Reading a minibinder interface on an AAA family ATPase

The target is an AAA family ATPase from Cyanophyceae, possibly a single domain of it.

Target sequence: MASVIILIGVPACGKSSLAEKMLRASNQTSHQNSSSLTHGQTQLISPDLIRASLYGSAEIQGDWTEIWAQVQEAFANAAKSQQSVIYDATNYKREYRKNIIDLAKEHRFKPITGIWLDVPLWICLSRNDMRDRVVPEDVVVEMYRTLSYSPPTLSEGFDRILLRDQKLDNEWID

Starting binder, 63 residues: GVRFIIQNAEDWEILMRFLNKVKEMGLTDPDDVMVAFLAVLEEYDAYAREHGIGQGNILRIKF

Structure prediction before any mutation:
Amino acid sequence: MASVIILIGVPACGKSSLAEKMLRASNQTSHQNSSSLTHGQTQLISPDLIRASLYGSAEIQGDWTEIWAQVQEAFANAAKSQQSVIYDATNYKREYRKNIIDLAKEHRFKPITGIWLDVPLWICLSRNDMRDRVVPEDVVVEMYRTLSYSPPTLSEGFDRILLRDQKLDNEWID
Amino acid sequence: GVRFIIQNAEDWEILMRFLNKVKEMGLTDPDDVMVAFLAVLEEYDAYAREHGIGQGNILRIKF
Repeated sequence: MASVIILIGVPACGKSSLAEKMLRASNQTSHQNSSSLTHGQTQLISPDLIRASLYGSAEIQGDWTEIWAQVQEAFANAAKSQQSVIYDATNYKREYRKNIIDLAKEHRFKPITGIWLDVPLWICLSRNDMRDRVVPEDVVVEMYRTLSYSPPTLSEGFDRILLRDQKLDNEWID
Repeated sequence: GVRFIIQNAEDWEILMRFLNKVKEMGLTDPDDVMVAFLAVLEEYDAYAREHGIGQGNILRIKF
């Protein structure tokens, strides 16, 4: 059964690095057992990659209606091929998360897992300043505030939510 | 660290598989630990589906 991972986090929080590791791990498993794991080969779906394809640059904002149509087509194609999906976008608004969850349910993806990278704002801003593609700081701050005010919840339709932050490193099992 | 709330045998099985994988691979990078946990969940979900058992109640996990 094909699954979906929805990444959640502000620019420069490390979503792409985690996505790359997840994609690499999935591809290694597929190569080891090509007959069964070809079904489970994972596709990365990203509005930034779609922008690069449609407009020649991820920095060109473009028309969200056109970008969303490509996201829908990519999910449909992954479903046909029984491929799992990693959806790499900020997903900082509840509405954005709901739209992707509804799309995943429409195509029968299960489980639907959210991964929230809750990295401290000052770290995200520092990393953002060091990138070739710099998002304006006030945009990163606003995304951070919006996400903090309306964090991902299971009631949105996630089957599981994995929270990764750098604030709490105590190990304990209840 | 990783925080679980264990409520049933399925939760315990997932935790044991995860701890064994982390120990066997010697993982220390939090992203690598998360990837390993996702792999364990996928393996367990497939096992649970094949045997008609529940997926457990590990619905929110903090790393």

The target site combines a helical face, including L18, K21 and M22, with a strand running from R160 to D165. Mutations are always in the binder, and the residues it touches are the target's. Every structure and verdict here reflects how a computer model sees the interface, and none comes from an experiment.

What happens with D45→A and K62→Y, when D45 forms a salt bridge with target R160, and K62 bridges to D165 and touches L163?

Prediction: The effect is negative, and no reliable pose emerges. Removing two charge pairs may be responsible.

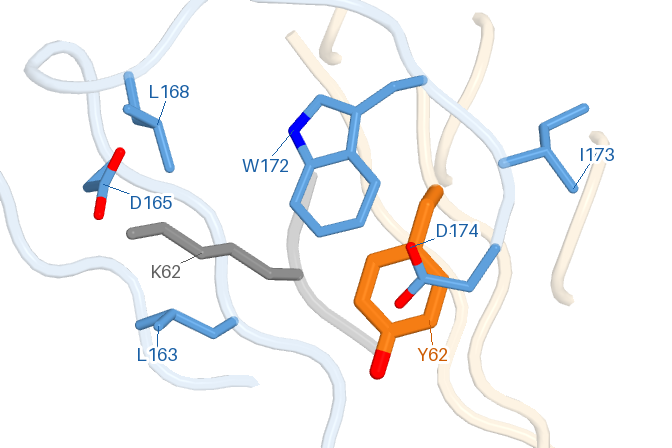
K62→Y overlaid on the earlier pose near target L163 and D165, with the old side chain gray, the new orange and target residues blue. Only one of the repeated predictions is pictured each time, with dashes for its possible hydrogen bonds; only those that persist from model to model count as bonds in the text.

Binder M34 nestles among target L18, I115, L162 and R164, while I61 pairs with the target strand and touches L162. What about M34→E with I61→L?

Prediction: Strongly negative, with the binder's placement uncertain. A charge in a largely hydrophobic patch is a plausible cause.

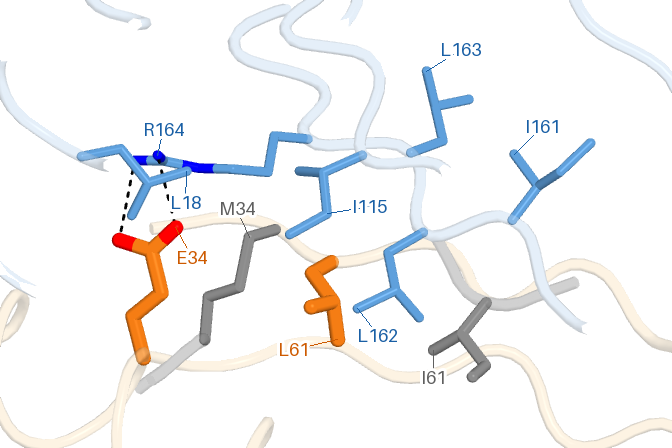
M34→E and I61→L near target L18, I115 and L162.

Do I61→V and K62→E matter, given I61's strand pairing and K62's bridge to D165?

Prediction: The effect is neutral, so the baseline stays. V61 still touches L162, but its backbone bonds and the bridge disappear, suggesting they contribute little in this pose.

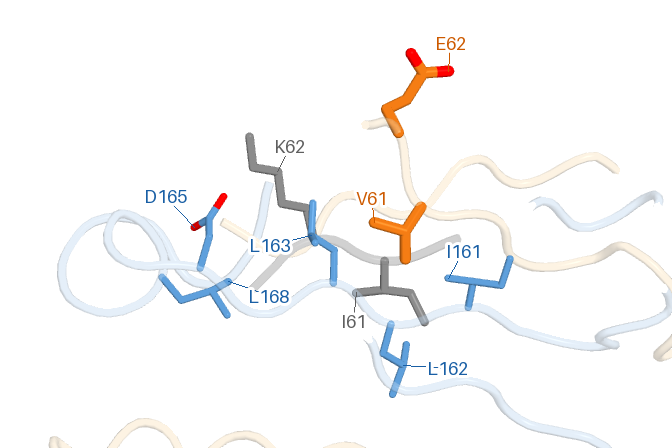
I61→V and K62→E near target L162, L163 and D165.

Binder N57 has no consistent partner, while F63 touches L162 and R164 and bonds to L163's backbone. What follows from N57→F and F63→W?

Prediction: A large positive effect, and both mutations enter the baseline. The pose shifts: F57 lies against R160 and makes backbone hydrogen bonds with D159 and I161, while W63 makes one with D165. Longer strand pairing probably helps, though neither mutation can be credited alone.

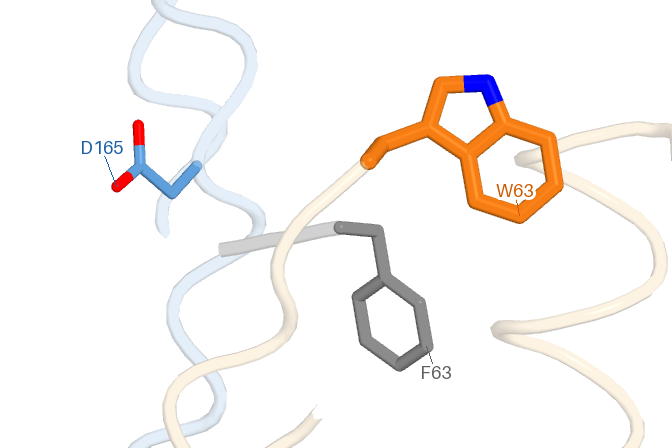
F63→W beside target D165, with the old binder overlaid on the new pose.

Binder D45 and F57 both contact target R160. How do D45→Q and F57→W fare?

Prediction: Strongly negative. Q45 hydrogen-bonds to R160, and W57 reaches L162 but loses the D159 backbone bond. The missing charge or shorter pairing could explain it.

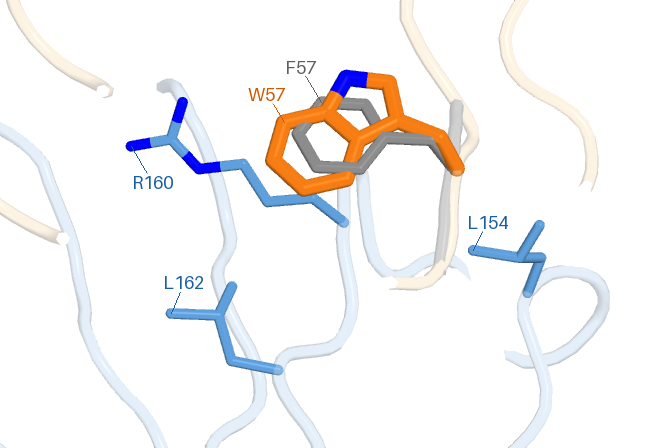
F57→W near target L154, R160 and L162.

What if V35→L, F57→M and R60→F come together? V35 touches K21 and M22, F57 rests on R160, and R60 meets L163 and bridges to D165.

Prediction: The effect is very negative. L35 and M57 keep their partners, while F60 touches L163 and W172, so the lost bridge is one suspect.

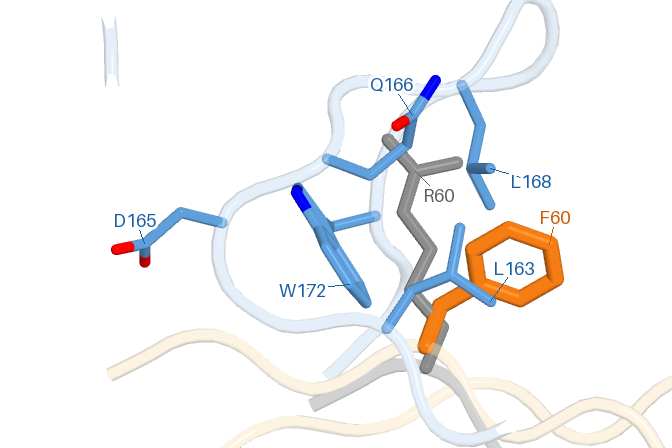
R60→F near target L163, D165 and W172.

Binder F57 and L59 pair with the target strand, leaning on R160 and L162 respectively. What do F57→Y and L59→I do?

Prediction: Their effect is negative. Those contacts persist and Y57 adds a hydrogen bond to R160, leaving the result unexplained.

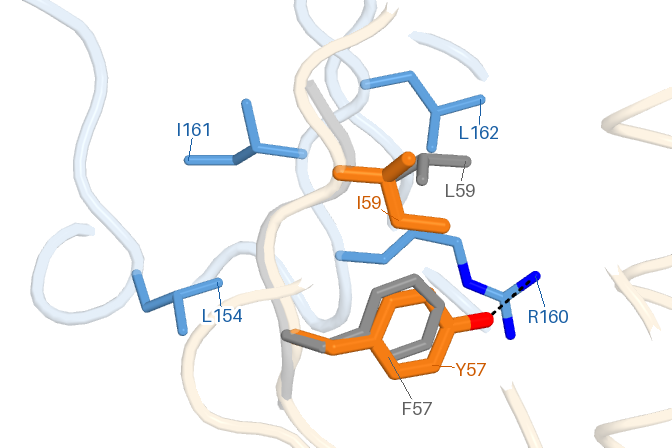
F57→Y and L59→I near target R160, I161 and L162.

How about D29→R, I58→Q and L59→R, where D29 bridges to K21, I58 touches L154 and L59 covers L162?

Prediction: Strongly negative, without a dependable pose. Arginine may repel K21 or sit poorly against the nonpolar L162.

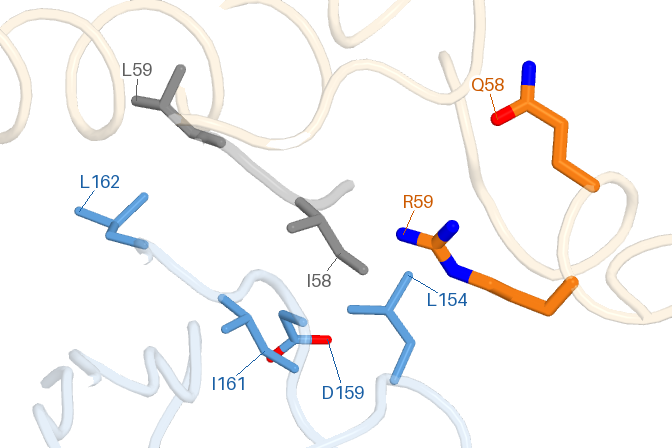
L59→R and I58→Q overlaid on the earlier pose near target L154 and L162.

Binder F57 makes backbone bonds with D159 and I161, and I61 with L163 and D165. What comes of F57→I and I61→L?

Prediction: A large negative effect, and the model cannot place the binder reliably. Both remain hydrophobic, so shape probably matters.

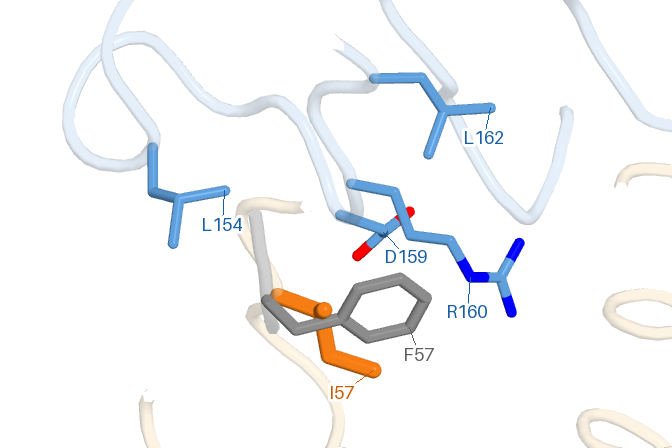
F57→I near target D159, R160 and L162.

Binder D32 bridges to K21, I58 touches L154 and R60 bridges to D165. Where do D32→I, I58→M and R60→K lead?

Prediction: The effect is strongly negative. K60 keeps its bridge, M58 moves to W116, I161 and L163, and I32 only grazes K21. Losing the acid or the L154 contact may be costly.

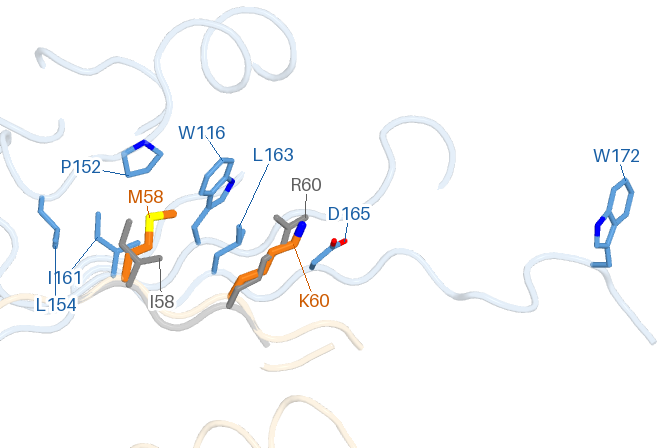
R60→K and I58→M near target W116, L154, L163 and D165.

Along the paired strand, L59 covers L162, R60 bridges to D165 and I61 bonds through its backbone. What about L59→F, R60→T and I61→F?

Prediction: Very negative. Pairing survives and F61 reaches R164, but the bridge goes and binder positions 38 and 59 leave L162. The rings may be too bulky.

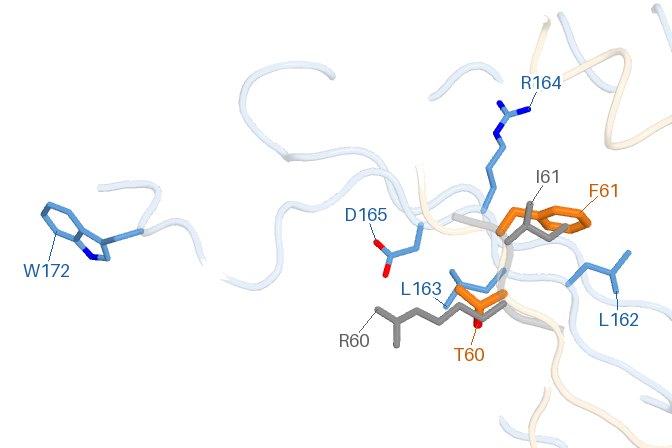
I61→F and R60→T near target L163, R164 and D165.

What follows from R3→F, D31→H and R60→M? R3 brushes W172, D31 touches the target helix and bridges to R164, and R60 bridges to D165.

Prediction: A negative effect. The pose shifts and H31 gains hydrogen bonds to the backbone of G14 and L18, which apparently cannot replace two salt bridges.

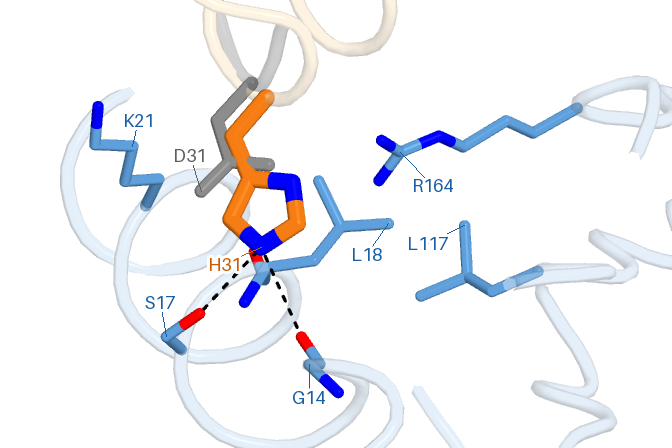
D31→H near target G14, S17, L18 and R164.

With D32 bridging to K21 and L59 covering L162, what do D32→I and L59→G bring?

Prediction: The effect is large and negative. I32 touches K21 without a charge, and G59 keeps only backbone bonds. Glycine's flexibility may compound the lost bridge and packing.

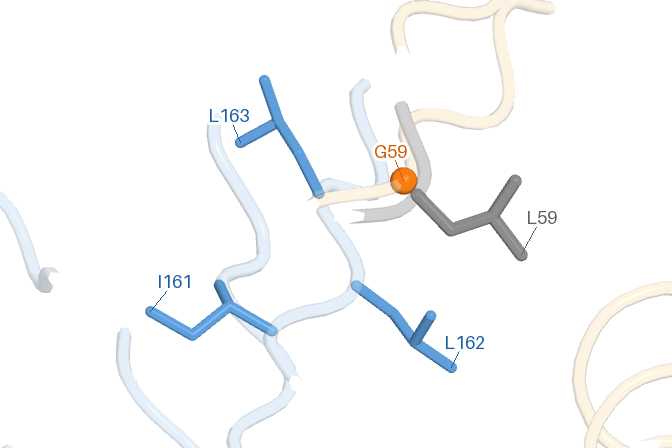
L59→G near target I161, L162 and L163.

Binder M34 occupies the patch around L18 and I115, and F57 lies against R160. How do M34→K and F57→V turn out?

Prediction: Strongly negative, with no trustworthy pose. Burying a charge, removing the ring, or both could be responsible.

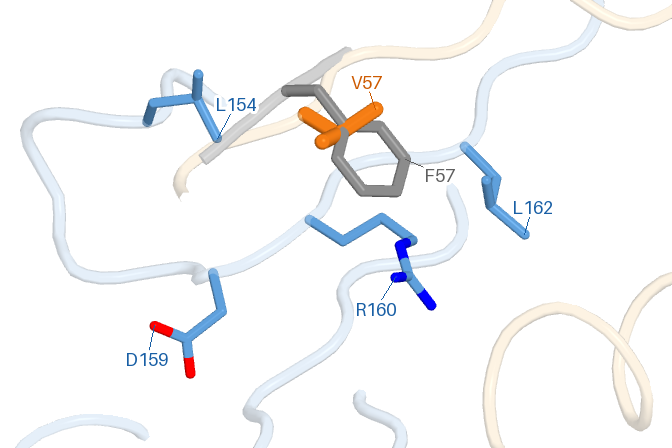
F57→V near target D159, R160 and L162.

What about V35→Y and F57→Y, replacing residues that touch K21 and M22, and R160, respectively?

Prediction: The effect is negative. Y35 trades K21 for A25, and Y57 again hydrogen-bonds to R160. Both Y57 variants fall behind, hinting that the hydroxyl is unhelpful.

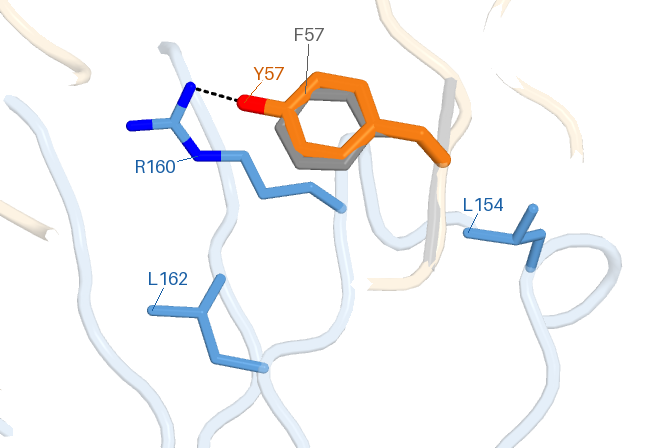
F57→Y near target L154, R160 and L162.

Binder F37 lacks a steady partner, G56 skims L154 and D159, and W63 bonds to D165's backbone. What do F37→V, G56→T and W63→F produce?

Prediction: A positive effect, and all three join the baseline. T56 settles against L154 and D159, F63 adds contact with R164, and V37 grazes L162. Closer packing at both ends of the strand likely contributes.

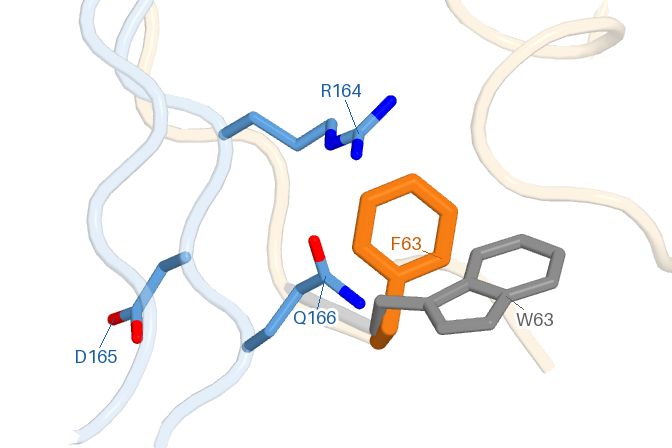
W63→F near target R164, D165 and Q166.

Binder R3 now bridges to D169, R60 to D165, and K62 to both. What happens with R3→K, R60→T and K62→R?

Prediction: Essentially neutral, and the baseline stands. Among these positions only R62 keeps a bridge, to D165, so these charge pairs seem partly dispensable.

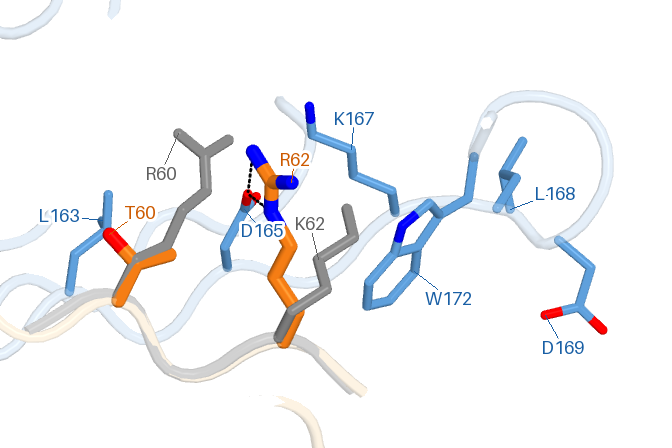
K62→R and R60→T near target D165, K167 and D169.

And R3→Q with I61→K, where R3 bridges to D169 and I61 pairs with L163 and D165?

Prediction: The effect is strongly negative. Q3 has no stable contact, and K61 loses the D165 backbone bond. Since losing R3's bridge is tolerated in the previous variant, K61 is the likelier cause.

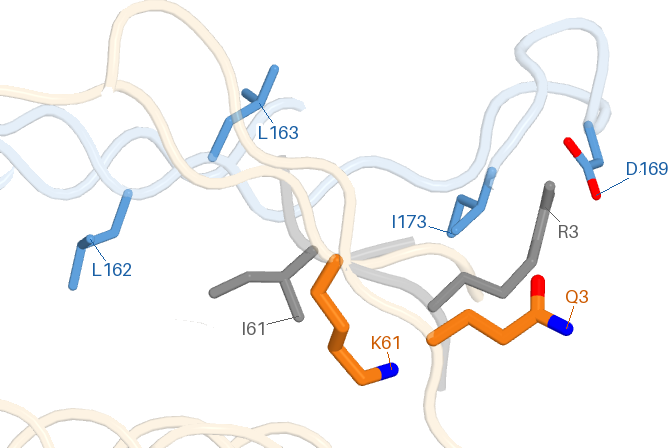
I61→K and R3→Q near target L162, L163 and D169.

How do I61→R, K62→W and F63→D fare, when I61 pairs with the strand, K62 bridges to D165 and D169, and F63 rests on R164?

Prediction: Negative. R61 bonds only to L163, W62 touches K167, and D63 finds no lasting partner. This end of the strand probably loosens.

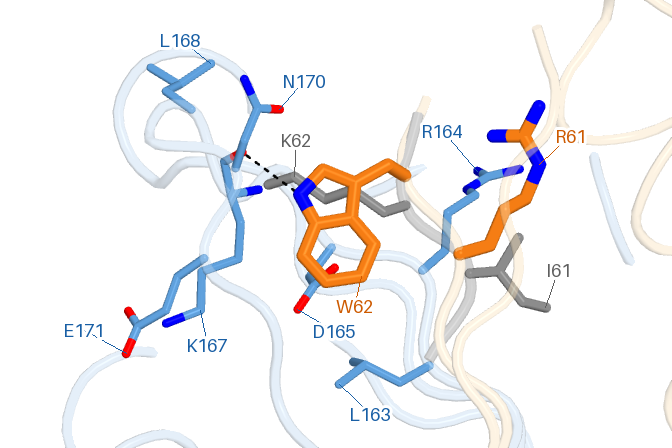
K62→W and I61→R near target L163, D165 and K167.

The best design carries F37→V, G56→T and N57→F, with position 63 back to phenylalanine. It ranks far above the start, and its interface is predicted with confidence.

Final sequence: GVRFIIQNAEDWEILMRFLNKVKEMGLTDPDDVMVAVLAVLEEYDAYAREHGIGQTFILRIKF

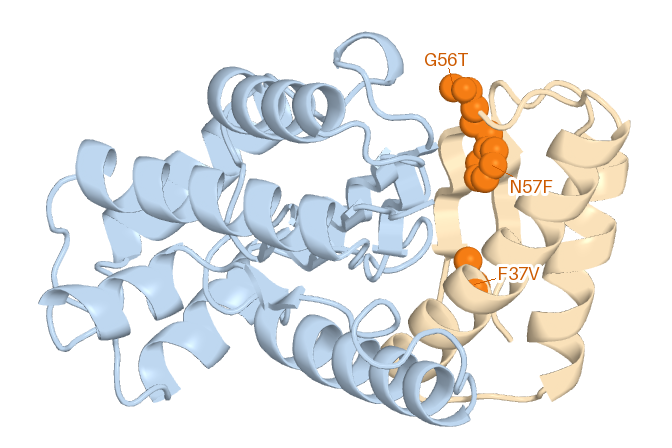
The final complex, with the target pale blue, the binder pale orange and side chains that differ from the start as orange spheres.

What does this target want? The predictions favor a binder strand, positions 57 to 63, paired with the target backbone from D159 to D165. They prefer phenylalanine at 57, leucine at 59 and a beta-branched hydrophobic residue at 61, flanked by T56 and F63. On the binder helix, they favor nonpolar M34, V35 and L38 over the patch around target L18, M22 and I115. Acids at binder positions 29, 31, 32 and 45 complement target K21, R164 and R160, while the basic residues at 3, 60 and 62 look more negotiable.

The predictions disfavor variants with charges at binder positions 34, 59 or 61, glycine or a ring at 59, replacements for F57, or loss of those acids. Because every variant combines mutations, each of these preferences remains an inference.